Engineer: A loop phenylalanine stands out at this site on the Holliday junction resolvase RuvX from Gammaproteobacteria. The target sequence is: MNKAQVVICFDYGTSKIGVCVGETVTGSANLLDVIDNDRFLADSLKIIFLEWRPDLCIVGEPESPSEDFKKGKKSFVNLIKTEFNLPIEYADETLSSQTVPKETSKHLLDSYSAKIIFEGWFNKK

The starting binder, a nanobody, is: QVQLQESGGGLVQAGGSLRLSCAASGNTLSSNAVGWYRQAPGKEREFVAAISRRGDTVYADSVKGRFTISRDNAKNTVYLQMNSLKPEDTAVYYCASRYPRYWGQGTQVTVSS

Computed backbone of the complex, before any changes:
């Protein structure tokens, strides 16, 4: 049984997906660039997974998502499982009250949310 | 802010070769994955190849074995070596960085039969 050592956390959105890579040995996390949720999504994921070679993906679970959001997230999760053969765990996104640091660039805001997802997941292990 | 400049396109006979270059301002290419995409007239833009910052590569099936993507971080440049070109490879070729958020202006490749 291998413990996951590198995880990638996703803050799924219908237009953009925030991305964070975390290391379970140190508990440290790195923001990655937000990726567009468009027709090149599988190729964007392929590049990320080749670069970081994660053992596990974590996807946030927001409160009261819309029907379109739920359908899109299901397709996203299925893509990861079937084309990349990676396991998925879910993490609670109810930490929306957390303050994003002012220095966080606008292009990384969704990725900071993915970092919060990693931290929540990591601290519950 | 990133600006990408493609170069190296042109007219070539089927079976020939071209090398495309993608140069970026600043140091963005050394810290990001870069992809090549293409768009033929009347068609949607499609994926061609990508290289991670560590040098891992992925190719579309239609170009595997014929195209090679590489990077030179000292020059902040990514290359696409295109061999055994076919008329079907005729398109405007674009490079993109950061999981393809930033697009270049494109360079035309025309392969005559």
């Amino acid at each position: 049984m291998n413990k996951a050592q590198v995880v990638i956390c996703f803050d799924y959105g219908t237009s953009k997906i925030g991305v964070c890579v975390g290391e379970t040995v140190t508990g440290s996390a790195n923001l990655l660039d937000v990726i567009d949720n468009d027709r090149f999504l599988a190729d964007s994921l392929k590049i990320i997974f080749l670069e970081w070679r994660p053992d596990l993906c974590i996807v946030g679970e927001p409160e009261s998502p819309s029907e379109d959001f739920k359908k899109g997230k299901k397709s996203f999760v299925n893509l990861i499982k079937t084309e990349f053969n990676l396991p998925i765990e879910y993490a609670d996104e109810t930490l929306s009250s957390q303050t994003v640091p002012k220095e966080t660039s606008k292009h990384l805001l969704d990725s900071y949310s993915a970092k919060i997802i990693f931290e929540g997941w990591f601290n519950k292990k | 802010q990133v600006q990408l400049q493609e170069s190296g396109g042109g007219l070539v006979q089927a079976g020939g070769s071209l090398r495309l270059s993608c140069a970026a301002s600043g140091n963005t290419l050394s810290s990001n994955a870069v992809g090549w995409y293409r768009q033929a007239p009347g068609k949607e833009r499609e994926f061609v190849a990508a290289i991670s910052r560590r040098g891992d590569t992925v190719y579309a099936d239609s170009v595997k074995g014929r195209f090679t993507i590489s990077r030179d971080n000292a020059k902040n440049t990514v290359y696409l070596q295109m061999n055994s070109l076919k008329p079907e490879d005729t398109a405007v070729y674009y490079c993109a960085s950061r999981y393809p958020r930033y697009w270049g202006q494109g360079t035309q490749v025309t392969v005559s039969s």

Numbering each chain sequentially, how do they meet?

Analyst: That residue is target Phe40, which lies against binder framework residues Tyr37, Arg45 and Trp103. The binder's CDR loops meet a helix carrying target Ile47 and Glu51. All structures and outcomes here are computed predictions, not measurements.

Engineer: Weaker or stronger: the binder with Arg101Lys in CDR3?

Analyst: Stronger, as predicted, so the swap is kept. Arginine only grazes target Asp36, and lysine has no consistent partner. The benefit may be indirect: binder Arg54 gains a hydrogen bond to the backbone of target Glu51, while binder Tyr99 and Pro100 settle against target Ser44 and Phe40, respectively.

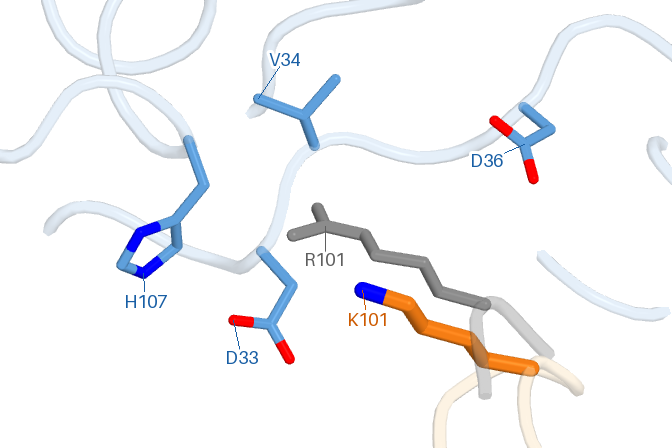
Arg101Lys is shown with the old side chain gray, the new one orange, and target Asp33, Val34, Asp36 and His107 blue. These views use one predicted model apiece and draw its polar contacts as dashes; the text goes by what most predictions agree on, which may be fewer bonds.

Engineer: What is your verdict on Arg54Tyr in CDR2 with Pro100Asn in CDR3: a help, a hindrance, or neither?

Analyst: A predicted help, and both carry forward. Tyrosine only brushes target Glu51 and Trp52, giving up arginine's hydrogen bond but removing a positive charge near target Arg53. Asparagine trades proline's contact with target Phe40 for a hydrogen bond to Ser44. Binder Tyr99 gains one to target Glu51 but loses its Ser44 packing. Less repulsion and new bonds may both contribute.

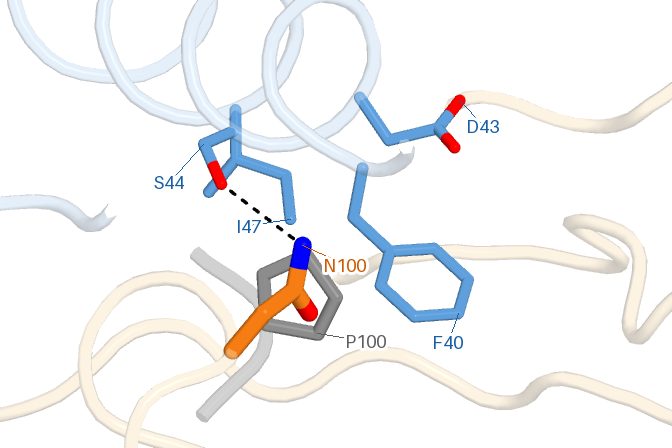
Pro100Asn is shown with target Phe40, Asp43, Ser44 and Ile47.

Engineer: Is binding gained or reduced with Tyr54Gly and Lys101Glu?

Analyst: Greatly reduced in the prediction, with no reliable placement of the binder. In the best design so far, Lys101 now bonds to the backbone of target Val34 and pairs with Asp36. Glutamate could repel that aspartate, and glycine could loosen CDR2, but their effects cannot be separated.

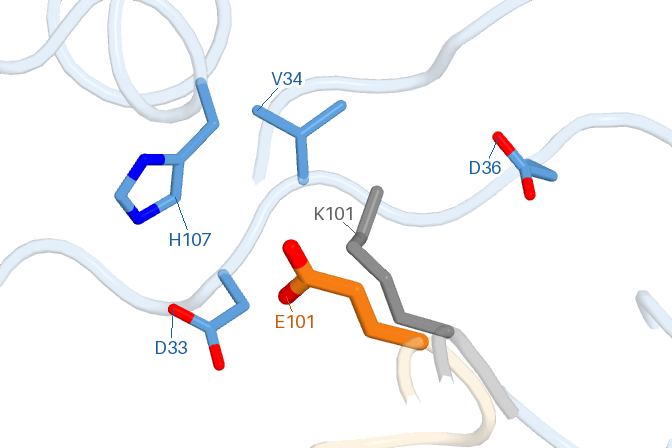
Lys101Glu is shown with target Asp33, Val34, Asp36 and His107.

Engineer: Weaker or stronger with Asp56Tyr in CDR2?

Analyst: Predicted weaker. Aspartate rests against target Leu50 and forms a salt bridge with target Arg53. Tyrosine touches both but lacks the charge, which probably explains the cost. Binder Tyr99 also loses a backbone hydrogen bond to target Ser44.

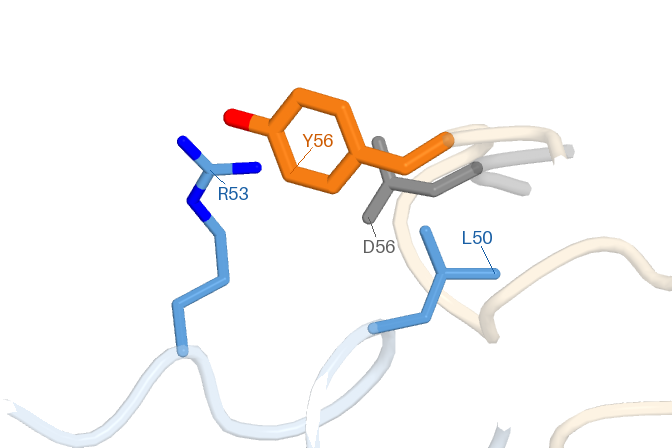
Asp56Tyr is shown with target Leu50 and Arg53.

Engineer: Is Asp56Ile a help, a hindrance, or neither?

Analyst: A large predicted hindrance. Isoleucine cannot reproduce the salt bridge to target Arg53 either, and its branching may suit the loop poorly. No trustworthy arrangement emerges to show why it fares so badly.

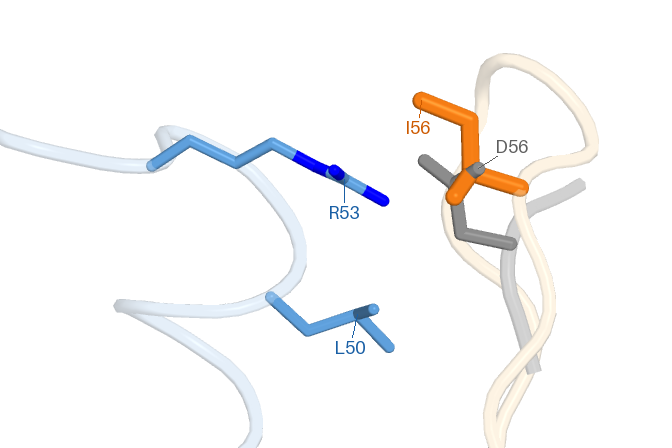
Asp56Ile is shown with target Leu50 and Arg53.

Engineer: Is binding gained or reduced with Ala33Gly in CDR1?

Analyst: Reduced, as modelled. Alanine makes a backbone hydrogen bond to target Glu51, whereas glycine only skims Ile47 and Glu51. Added flexibility may unsettle that bond, and a new contact between binder Tyr54 and target Glu51 does not compensate.

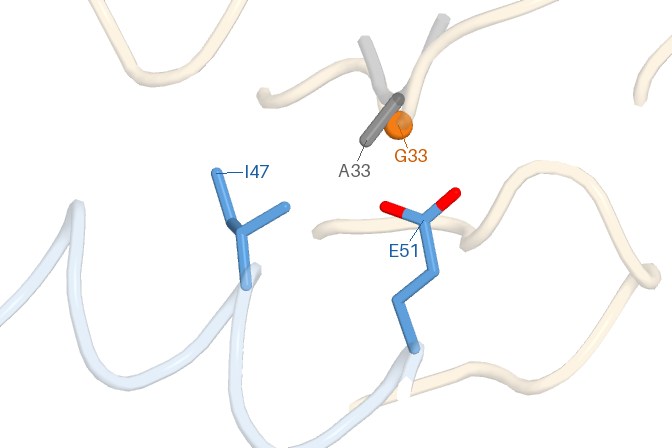
Ala33Gly is shown with target Ile47 and Glu51.

Engineer: Weaker or stronger: the candidate with Arg98Leu in CDR3?

Analyst: Far weaker, by prediction. Arginine forms a salt bridge with target Asp33, which leucine hardly reaches. The likely trouble is giving up an interaction and getting nothing in exchange.

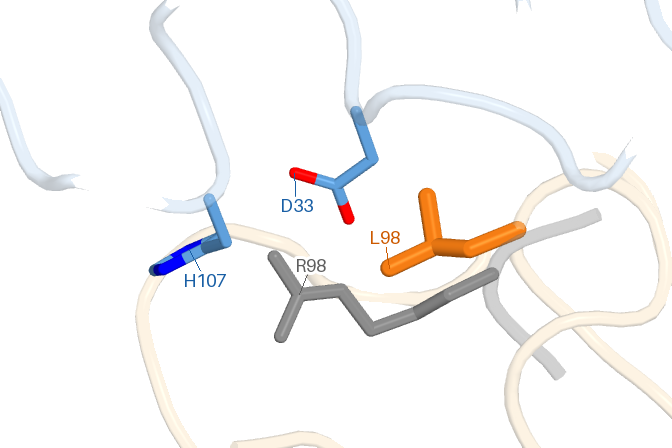
Arg98Leu is shown with target Asp33 and His107.

Engineer: Your verdict on neighbouring Tyr99Leu: help, hindrance, or neither?

Analyst: A predicted hindrance. Tyrosine lies against target Leu32, Ile35, Ile47, Ile48 and Glu51, with hydrogen bonds to Ser44 and Glu51. Leucine keeps only the isoleucines, suggesting it is too small for this largely hydrophobic patch. Binder Ser52 also parts from target Glu51, and binder Asn100 loses its bond to target Ser44.

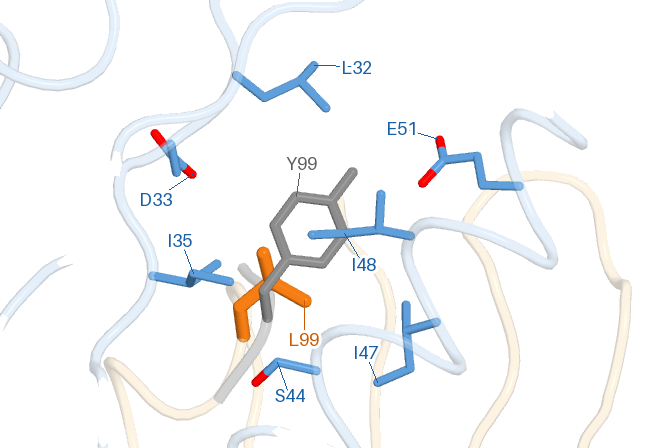
Tyr99Leu is shown with target Leu32, Asp33, Ile35, Ser44, Ile47, Ile48 and Glu51.

Engineer: Is binding gained or reduced with Ser52Gly in CDR2?

Analyst: Predicted binding is reduced. Serine fits against target Leu50 and Glu51, while glycine makes no lasting contact, and binder Tyr99 loses its backbone bond to target Ser44. Even this small side chain seems to help seat the loop on the helix.

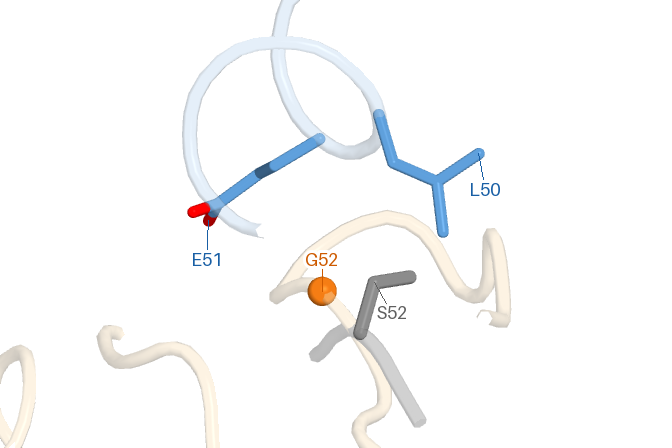
Ser52Gly is shown with target Leu50 and Glu51.

Engineer: Weaker or stronger with Val58Ile in CDR2 plus Tyr99Trp?

Analyst: Weaker, as computed. Isoleucine keeps valine's contact with target Lys46 and adds Leu50. Tryptophan covers the hydrophobic patch but loses tyrosine's packing and hydrogen bond with target Glu51, from which binder Ser52 also separates. Those losses may outweigh the added packing, though neither swap can be blamed alone.

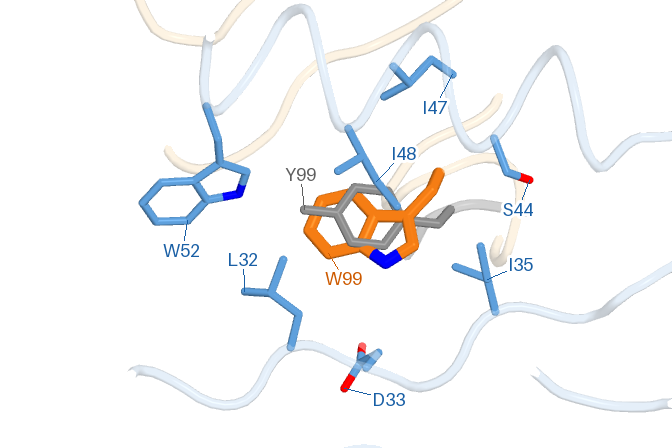
Tyr99Trp is shown with target Leu32, Asp33, Ile35, Ser44, Ile47, Ile48 and Trp52.

Engineer: Does Asn32Tyr in CDR1, together with Asp56Ser, help or hinder?

Analyst: The pair is expected to hinder. Binder position 32 stays marginal, grazing target Asp33 instead of Glu51. Serine keeps target Leu50 but loses the salt bridge to target Arg53, a plausible cause given the other swaps there. New contacts from binder Arg98 to target His107 and binder Tyr99 to target Asp33 do not rescue it.

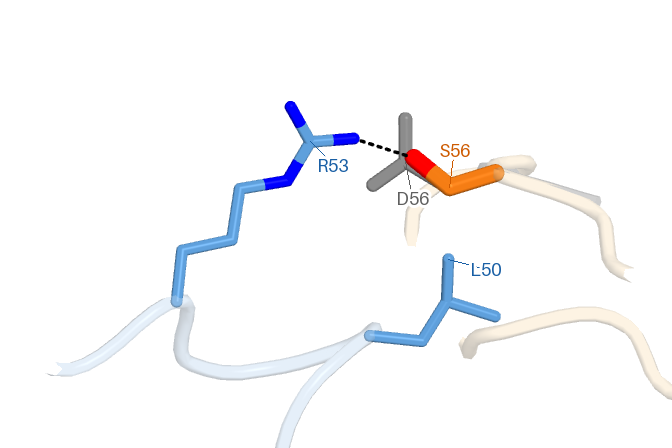
Asp56Ser is shown with target Leu50 and Arg53.

Engineer: Is binding gained or reduced with Arg98Ile?

Analyst: Gained in the prediction, making this the best design so far. The salt bridge to target Asp33 goes, but isoleucine, unlike leucine, finds a hydrophobic partner in target Ile47.

The binder also shifts. Its Arg45 gains a backbone hydrogen bond to target Arg39, its Phe47 trades target Lys46 for Phe40, its Ser52 trades target Leu50 for Ile47, and its Tyr37 leaves target Asp43. Since leucine is similarly oily, shape probably makes the difference.

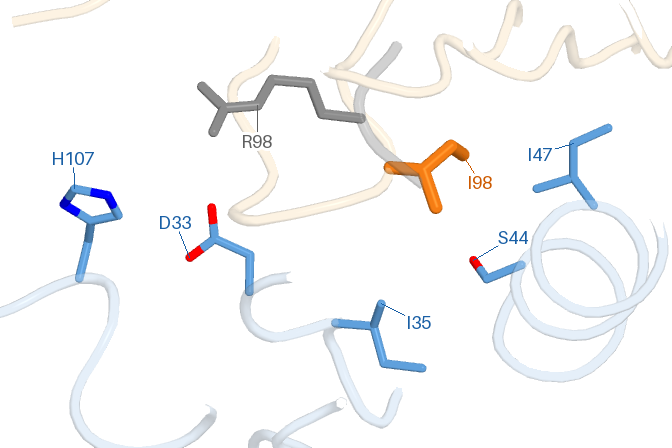
Arg98Ile is shown with target Asp33, Ile35, Ser44, Ile47 and His107.

Engineer: Weaker or stronger with Ala33Ser and Tyr99Ala?

Analyst: Predicted far weaker, with no dependable binding position. Beforehand, binder Ala33 merely brushes target Ile47, while binder Tyr99 covers target Leu32, Asp33, Ile35 and Ile48. Losing the ring is a plausible cause, but serine may contribute.

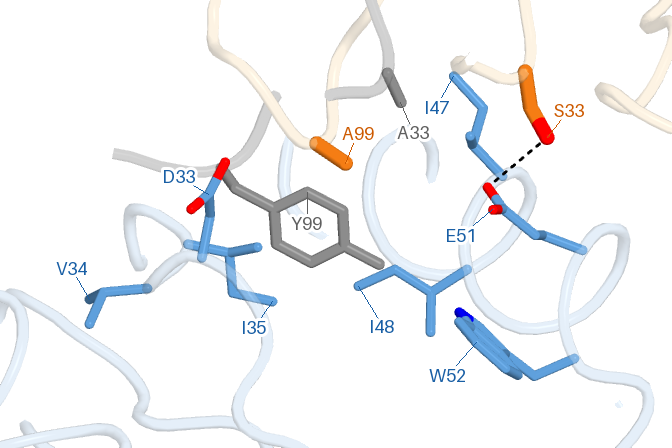
Tyr99Ala and Ala33Ser are shown with target Asp33, Val34, Ile35, Ile47, Ile48, Glu51 and Trp52.

Engineer: Your verdict on Tyr54Gly with Val58Asn: help, hindrance, or neither?

Analyst: A major hindrance, as modelled. Glycine loses tyrosine's contact with target Glu51. Valine rests on target Lys46 and Ile47, whereas polar asparagine scarcely reaches Lys46. Binder Asn100 also loses a backbone hydrogen bond with target Val34. Thinner packing at either CDR2 position could be responsible.

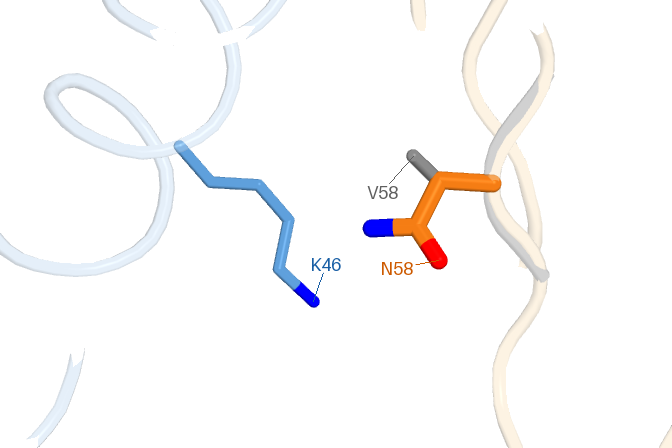
Val58Asn is shown with target Lys46, the old binder laid onto the new pose.

Engineer: Is binding gained or reduced with Val58Arg?

Analyst: Sharply reduced in the prediction, which leaves the binder's placement uncertain. A long, positive side chain may crowd valine's spot against target Lys46 and Ile47, and repel the lysine.

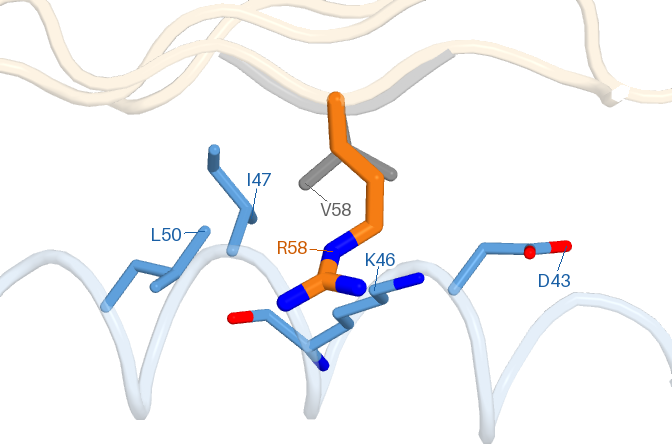
Val58Arg is shown laid onto the earlier design's pose, with target Asp43, Lys46, Ile47 and Leu50.

Engineer: Weaker or stronger with Ile51Thr in CDR2?

Analyst: Far weaker, as computed. Isoleucine only skims target Ile47 and threonine has no stable contact, so direct interactions explain little. The binder shifts, losing the links from its Arg45, Phe47 and Ser52 to target Arg39, Phe40 and Ile47, respectively, while gaining others to target Ser44, Ile47 and Leu50. Isoleucine may support the loop from within.

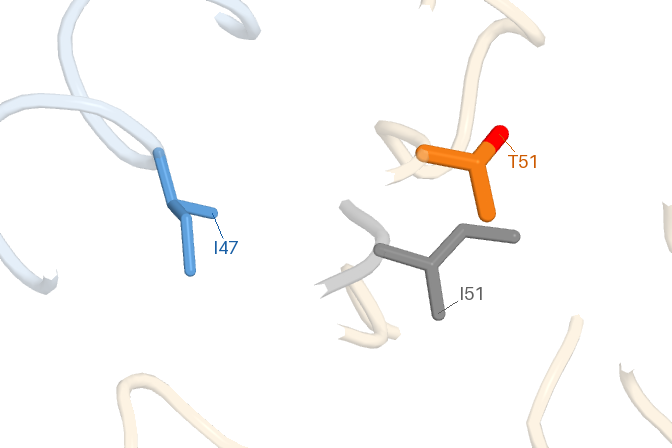
Ile51Thr is shown with target Ile47.

Engineer: Which candidate is best overall?

Analyst: The one carrying Arg54Tyr, Arg98Ile, Pro100Asn and Arg101Lys. It is predicted to bind far better than the start, with a confidently modelled interface. Its sequence is: QVQLQESGGGLVQAGGSLRLSCAASGNTLSSNAVGWYRQAPGKEREFVAAISRYGDTVYADSVKGRFTISRDNAKNTVYLQMNSLKPEDTAVYYCASIYNKYWGQGTQVTVSS

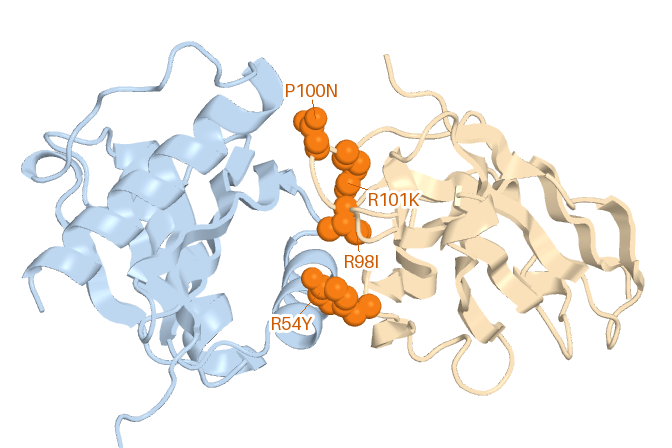
The final complex is shown with the target pale blue, the binder pale orange, and side chains that differ from the start as orange spheres.

Engineer: What does this target want from a binder?

Analyst: The predictions favor aromatic framework residues, Tyr37, Phe47 and Trp103, around target Phe40. In CDR3 they favor Ile98 against target Ile47, and Tyr99 across target Leu32, Ile35 and Ile48. Binder Asn100 adds a backbone bond to target Val34.

They also favor complementary charges: binder Asp56 with target Arg53 has the most support, alongside binder Glu44, Arg53 and Lys101 with target Arg39, Glu51 and Asp38, respectively. Along the helix, they prefer a CDR2 with small Ser52, aromatic Tyr54 and compact, hydrophobic Val58, with Ile51 retained.

In the binder, they disfavor glycine at these helix-facing positions or at Ala33, a neutral residue at 56, arginine at 58, leucine at 98, and a smaller side chain at 99.